User: The target is a DUF2249 domain-containing protein from Pseudomonadota.

Target sequence: MNDLLDLRALPAPEPMERVLDALDSLADGARLRVLLAREPHPLYGILARTGYRWRSEWQDDGCLVTIARNA

Starting antibody Fv: VH: QVQLVQSGAEVKKPGASVKVSCKASGYNKTLLRINWMRQAPGQGLEWMGWIDSKDGKTKYADKFQGRVTFTLDTSISTAYMELSRLRSDDTAVYYCARELKVVNVLRYWGQGTLVTVSS VL: DVVMTQSPLSLPVTLGQPASISCRSSQSVVDSDGDTYLHWYLQKPGQSPQLLIYKVFILASGVPDRFSGSGSGTDFTLKISRVEAEDVGVYYCMQGLYLPYTFGQGTKLEIK

Backbone model:
């Protein structure tokens, strides 16, 4: 199942707002997968302080960030 | 783009009730947490409370407790605020706003609904 | 309730000049994890409020970079490096840590 949120075409800082908005809808136990044009370093500070864990990896055409709520 | 569109202006007599609607649309039309504020003529912003669509929970500012009710109709992406036992000092523009809950910020605002209470 | 106090309440500015608005909270708006829930909104004449800056420093989408925020604890500042005609309106700070959410009284920015 590929619930991928592709935000590569959006200008900064809109991608971060879209991720924060999507996290508010995230079901318990689910993961949010986001594809971004740049690594979203400011987002990581917010995630760490609000109870989320994440993993990022570069792909051919973007940064894939997978986010889940801490257990 | 997320948009919140509110119902039109209302003129009410003291003692009546008013129900203002707030409909979400755009790329994420989920209501999530809808906050309600008001702004009396020439005055600043006053938070009235919120309703969270995830669990239906509400919070009301103490000033409005017992007179205001927030409800949702998620099937049409619409939030409602009903204020009862209206007084002339309830004359104000009423705003809805959708919160980004991760950061507790009122990101998306409706256009406002003028409610005039006069005899 | 957390009281938010803005200064000045009226701010006449010459076009192209900088502007600075102060906001003080009656108690810290920093949570136990170090997050600061201080936000700035602009209400242009005849419009609803719009988000300018959240969490002290972060510009909302569509906000020009001549706007900046600073501060910590209980003392916060909004700055406009060069005021333009479209910046006219009332600026509000808001704290989002404690319920009820509370706003400053507003600072009316005008071109003189």
């Amino acid at each position: 199942m590929n619930d991928l949120l592709d935000l590569r075409a959006l200008p900064a800082p809109e991608p971060m707002e879209r991720v924060l908005d999507a996290l508010d809808s995230l079901a318990d136990g689910a993961r949010l997968r986001v594809l971004l044009a740049r690594e979203p370093h400011p987002l990581y500070g917010i995630l760490a302080r609000t109870g989320y864990r994440w993993r990022s990896e570069w792909q051919d055409d973007g940064c894939l960030v997978t986010i889940a709520r801490n257990a | 783009q997320v948009q919140l569109v509110q119902s039109g202006a209302e003129v009410k007599k003291p003692g009546a009730s008013v129900k203002v609607s707030c409909k979400a649309s755009g790329y994420n039309k989920t209501l999530l947490r809808i906050n309600w504020m008001r702004q009396a003529p020439g005055q600043g912003l006053e938070w009235m409370g919120w309703i969270d669509s995830k669990d239906g929970k509400t919070k009301y500012a103490d000033k409005f407790q017992g007179r205001v009710t927030f409800t949702l109709d998620t099937s049409i992406s619409t939030a409602y605020m009903e204020l009862s036992r209206l007084r002339s000092d309830d004359t104000a523009v009423y705003y809805c706003a959708r919160e980004l809950k991760v950061v507790n910020v009122l990101r998306y605002w409706g256009q406002g609904t003028l409610v005039t209470v006069s005899s | 309730d957390v009281v938010m106090t803005q200064s000045p309440l009226s701010l006449p500015v010459t076009l192209g000049q900088p502007a600075s608005i102060s906001c003080r909270s009656s108690q810290s708006v920093v949570d136990s994890d170090g997050d600061t829930y201080l936000h700035w909104y602009l209400q242009k004449p005849g419009q609803s409020p719009q988000l300018l800056i959240y969490k002290v420093f972060i510009l909302a989408s569509g906000v020009p970079d001549r706007f900046s925020g600073s501060g910590s604890g209980t003392d916060f500042t909004l700055k406009i490096s060069r005021v333009e005609a479209e910046d006219v309106g009332v600026y509000y700070c808001m704290q989002g840590l404690y319920l009820p959410y509370t706003f400053g009284q507003g600072t009316k920015l005008e071109i003189k």

Advisor: All structures and binding changes described here are computed predictions, not measurements.

User: With each chain numbered sequentially, what does VL D35L do?

Advisor: Asp35, in CDR-L1, lies against target Arg49 and forms a salt bridge with it. With leucine, predicted affinity is about the same, so the starting design remains the template. Leucine keeps the contact without the charge, suggesting that this salt bridge brings little net benefit.

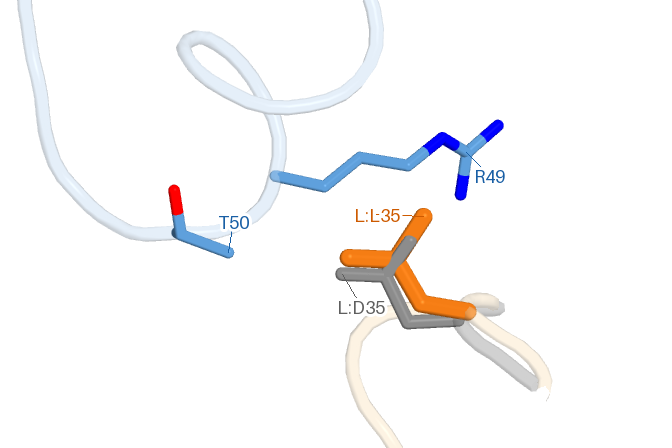
VL D35L beside target Arg49 and Thr50, with the old side chain gray, the new one orange and target residues blue. Only one of the repeated predictions is pictured each time, with dashes for its possible hydrogen bonds; the text counts only contacts that most of the models share.

User: What about VL I58L?

Advisor: Ile58, in CDR-L2, rests on target Met16. The mutant ranks better and becomes the template. Leu58 still meets Met16, and VH Leu100 gains contact with target Leu20. Moving the side chain's branch point may let these hydrophobic surfaces fit more closely.

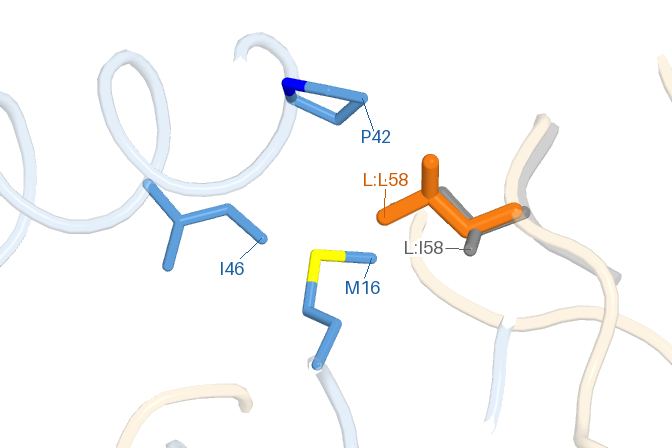
VL I58L with target Met16, Pro42 and Ile46.

User: How does VL S61R fare?

Advisor: Ser61, in CDR-L2, sits against target Pro13 and Glu14, and its backbone hydrogen-bonds to Glu17. Predicted binding is far weaker, and serine stays. The mutant cannot be placed reliably on the target. Despite the nearby glutamates, arginine may simply be too large here.

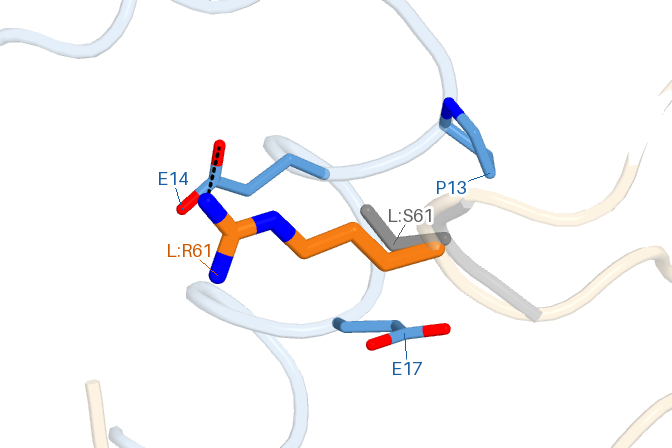
VL S61R with target Pro13, Glu14 and Glu17.

User: And VL Y54W/A60K?

Advisor: Framework Tyr54 contacts target Leu20, while Ala60 in CDR-L2 only grazes target Pro13 and Glu17. The pair ranks far lower and is dropped. No dependable binding geometry emerges. Both mutations add bulk, but this mutant cannot separate their effects.

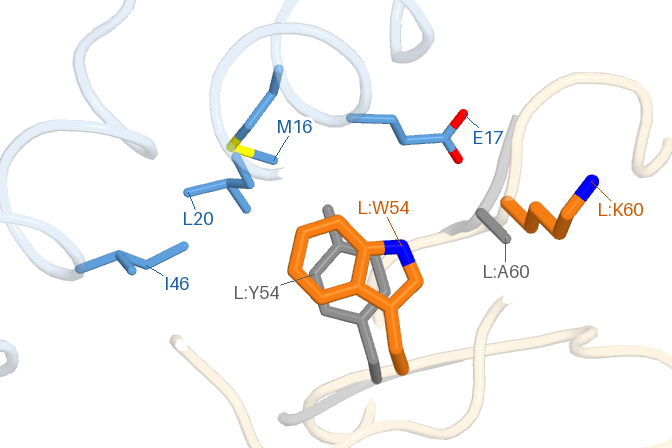
VL Y54W/A60K with target Met16, Glu17, Leu20 and Ile46.

User: What does VL A60K do alone?

Advisor: It replaces the same alanine at the edge of target Pro13 and Glu17. Predicted affinity decreases sharply, leaving the template unchanged. The complex is again uncertain, perhaps because lysine lacks room. A60K is enough to cause a large loss, so the effect of Y54W remains unknown.

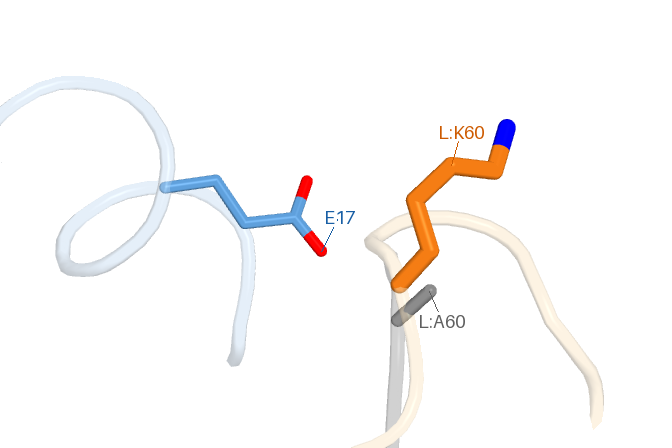
VL A60K with target Glu17.

User: What happens with VH R107F?

Advisor: Arg107, in CDR-H3, lies along target Glu17 and makes a salt bridge to it. The modelled interaction gets weaker, so arginine is retained. Phenylalanine still touches Glu17 but cannot pair with its charge, which probably explains the loss.

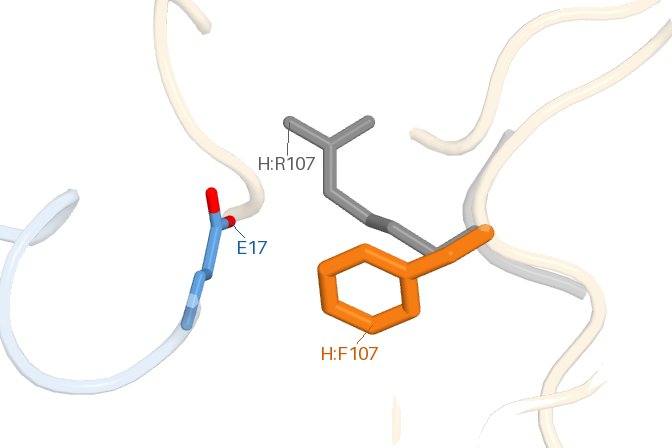
VH R107F with target Glu17.

User: And VH Y108R?

Advisor: Tyr108, in CDR-H3, only brushes target Asp21. This mutant ranks far worse and is set aside. It has no trustworthy bound structure, and losing such a light contact does not explain so large a drop.

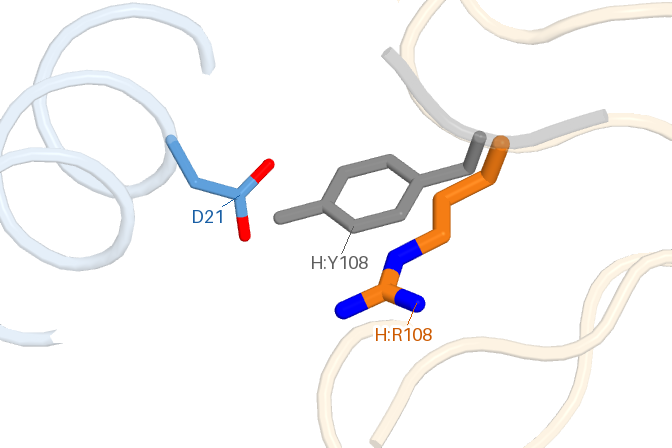
VH Y108R with target Asp21.

User: How about VH R98H?

Advisor: Arg98, in CDR-H3, forms a salt bridge with target Asp21. Predicted binding is much weaker, and the template stands. The new contacts are uncertain, but histidine is shorter and mostly neutral, so it probably cannot replace that ion pair.

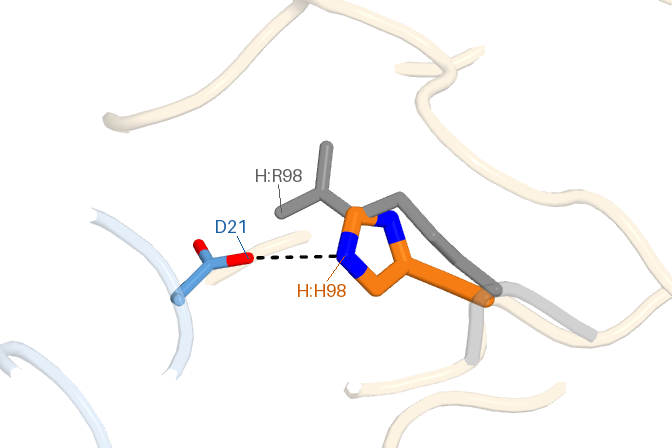
VH R98H with target Asp21.

User: What does VH R107N do?

Advisor: Arg107 offers target Glu17 both a contact surface and an opposite charge. With asparagine, predicted affinity decreases greatly, so arginine stays. No reliable arrangement is found. Asparagine gives up reach as well as charge, which may be why it costs more than phenylalanine.

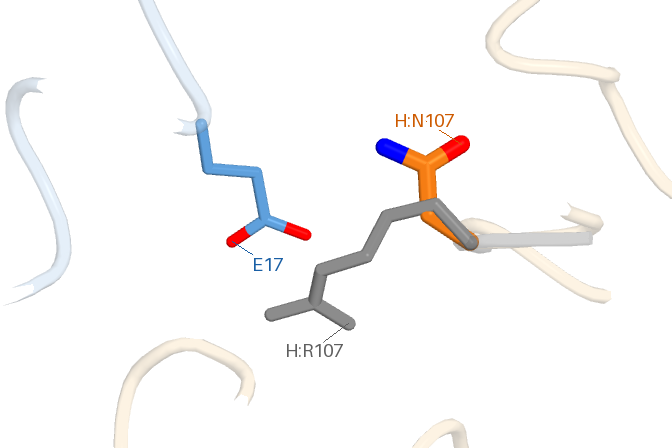
VH R107N with target Glu17.

User: And VH N28G/R107K?

Advisor: In the template, Asn28 of CDR-H1 hydrogen-bonds to target Asp21 and Ser25, while Arg107 pairs with target Glu17. The mutant ranks lower, and neither mutation is kept.

Lys107 preserves the contact and salt bridge, but Gly28 has no lasting contact. New hydrogen bonds from VH Tyr27 to target Arg18 and from VL Ser61 to target Glu17 do not compensate. Losing Asn28's bonds is a plausible cause, though neither mutation is isolated.

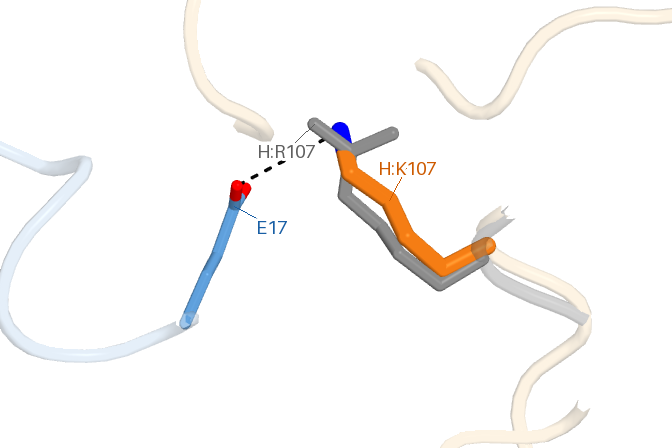
VH R107K with target Glu17.

User: How does VL S61Y compare with the template?

Advisor: Ser61 is the small residue tucked beside target Pro13, Glu14 and Glu17. With tyrosine, the modelled interaction gets weaker, and serine is retained. The mutant's placement is uncertain. Tyrosine and arginine differ chemically but are both large, which suggests limited space.

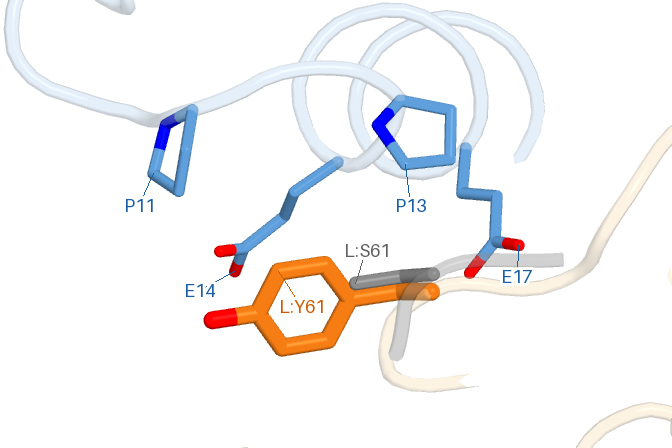
VL S61Y with target Pro11, Pro13, Glu14 and Glu17.

User: What about VL D35N?

Advisor: Asp35 still holds its salt bridge to target Arg49. Predicted affinity increases greatly, and D35N joins VL I58L in the template.

Asn35 stays against Arg49 and hydrogen-bonds to its backbone, while VL Lys55 no longer sits close to that like-charged arginine. The amide can donate a hydrogen bond, which the side chains of aspartate and leucine cannot. Since leucine also removes the charge yet changes little, the new bond is the likelier source of the gain.

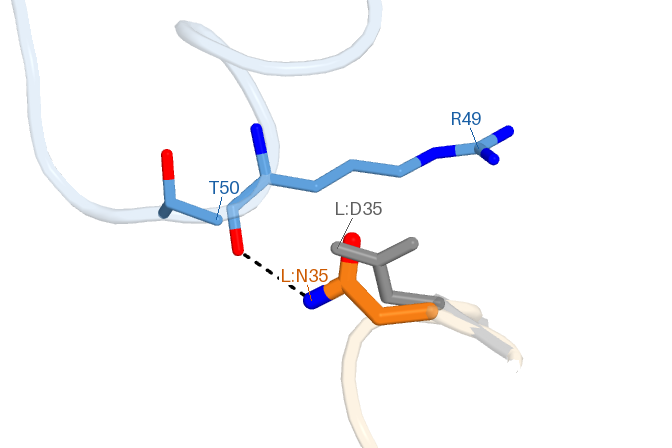
VL D35N with target Arg49 and Thr50.

User: What happens with VH L100V/VL G34H?

Advisor: Leu100, in CDR-H3, lies against target Leu20 and Asp21, and Gly34, in CDR-L1, just reaches target Arg49. Predicted binding is weaker, so both mutations are dropped.

Val100 keeps only the Leu20 contact. VH Val103 loses its contact with target Leu20, and VH Arg107 its packing against target Glu17. The backbone of VL His34 gains a hydrogen bond to Arg49, and VL Ser61 gains one to Glu17. Looser CDR-H3 packing may outweigh these bonds, though the pair alone cannot assign the cause.

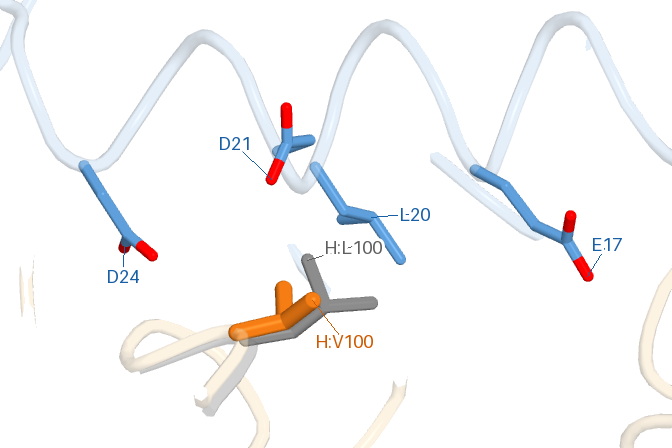
VH L100V with target Glu17, Leu20, Asp21 and Asp24.

User: And VH L100N?

Advisor: Leu100 presents a nonpolar surface to target Leu20 and Asp21. The asparagine mutant ranks worse, and leucine stays.

Asn100 touches target Leu20 and Asp24 and hydrogen-bonds to Asp21 and the Leu20 backbone. VH Tyr27 gains bonds to target Arg18 and Asp21. However, VH Asn28 loses its bond to Asp21, VH Val102 trades its backbone bond to Asp24 for simple contact, and VH Val103 leaves target Ile46. The new polar network seems to come at the expense of existing interactions.

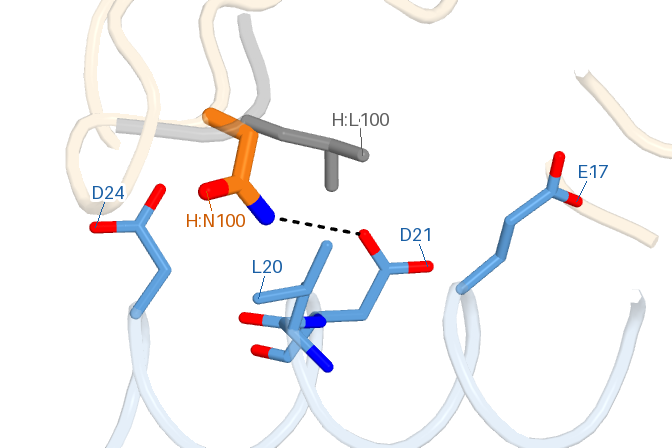
VH L100N with target Glu17, Leu20, Asp21 and Asp24.

User: How about VH T30K/VL D33K?

Advisor: Thr30, in CDR-H1, skims target Ser25, and Asp33, in CDR-L1, hardly meets target Arg49. The modelled interaction gets stronger, and both mutations enter the template.

Lys30 now rests on Ser25 and Lys33 on Arg49. The longer side chains may add useful contact at the rim, even though Lys33 and Arg49 are both positive. Neither mutation can be credited separately.

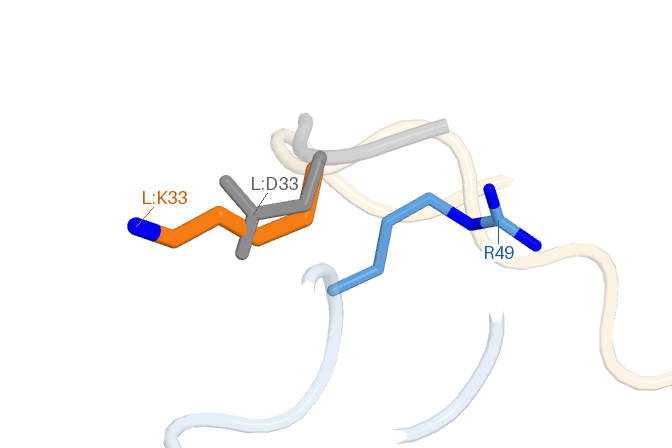
VL D33K with target Arg49.

User: What does VH Y108S do?

Advisor: Tyr108 has only a glancing contact with target Asp21. Predicted binding is essentially unchanged, so the template keeps tyrosine. Ser108 makes no persistent contact, while VH Tyr27 now touches and hydrogen-bonds to Asp21. The ring at 108 appears dispensable, so the Y108R loss probably reflects something arginine introduces, such as its charge.

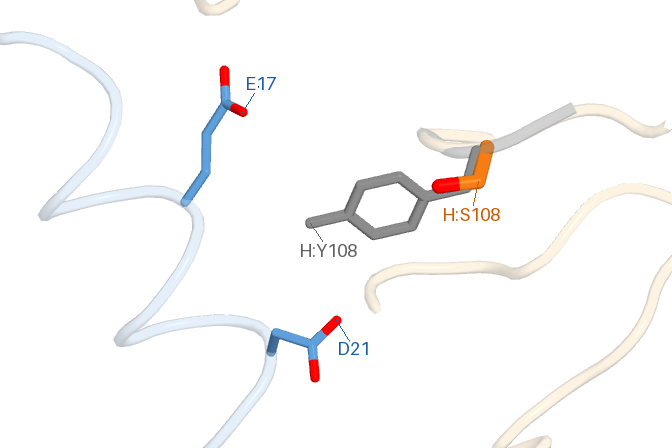
VH Y108S with target Glu17 and Asp21.

User: And VH L100V alone?

Advisor: Leu100 still spans target Leu20 and Asp21. Predicted affinity decreases, and the template is retained.

Val100 reaches only Leu20. Packing is lost between VH Val102 and target Tyr52, VH Val103 and target Leu20, and VH Arg107 and target Glu17. In exchange, VL Tyr54 meets Leu20, and VH Tyr27 and VL Ser61 hydrogen-bond to target Arg18 and Glu17, respectively. The shorter, beta-branched valine probably unsettles CDR-H3, and could also account for the loss when paired with VL G34H.

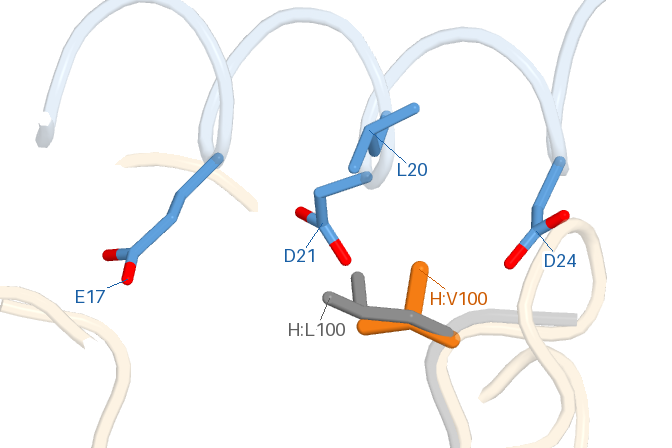
VH L100V with target Glu17, Leu20, Asp21 and Asp24.

User: Which design ranks highest overall?

Advisor: The template carrying VH T30K and VL D33K/D35N/I58L. It ranks far higher than the start, and its interface is predicted with confidence.

Its sequence: VH: QVQLVQSGAEVKKPGASVKVSCKASGYNKKLLRINWMRQAPGQGLEWMGWIDSKDGKTKYADKFQGRVTFTLDTSISTAYMELSRLRSDDTAVYYCARELKVVNVLRYWGQGTLVTVSS VL: DVVMTQSPLSLPVTLGQPASISCRSSQSVVDSKGNTYLHWYLQKPGQSPQLLIYKVFLLASGVPDRFSGSGSGTDFTLKISRVEAEDVGVYYCMQGLYLPYTFGQGTKLEIK

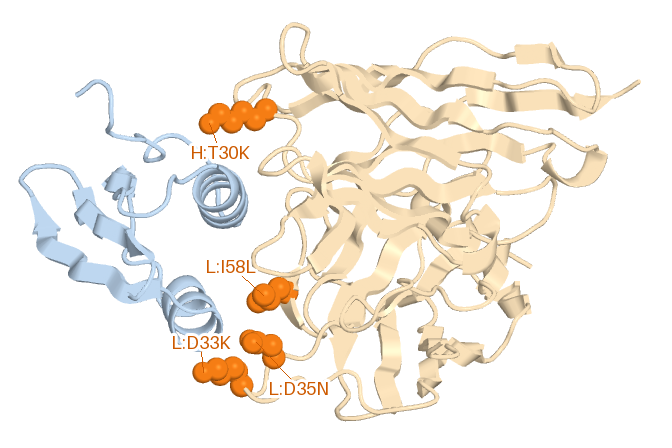
The whole final complex, with the target pale blue, the binder pale orange and side chains that differ from the start as orange spheres.

User: What does this target want from a binder?

Advisor: The predictions favor long, positive side chains facing its acidic helix: VH Arg98 at target Asp21 and VH Arg107 at target Glu17. VH Asn28 adds a hydrogen bond to Asp21. VH Lys54 pairs with target Asp28, and the backbones of VH Lys101 and Val102 bond to target Asp24, though no mutant tests these three.

They also favor well-fitted hydrophobic residues, with leucine at VH 100 against target Leu20 and at VL 58 against target Met16. VH Val102 and Val103 cover the target patch around Leu20, Ile46 and Tyr52.

At target Arg49, a neutral amide at VL 35 that reaches the backbone is preferred to an opposite charge. Lysines at VH 30 and VL 33 are favored as a pair, even with VL Lys55 back near Arg49 in the final design.

The predictions argue against large residues at VL 60 and 61, arginine at VH 108, valine or asparagine at VH 100, and removing the charge at VH 98 or 107. Extra hydrogen bonds appear to be a poor trade when they cost CDR-H3 its packing.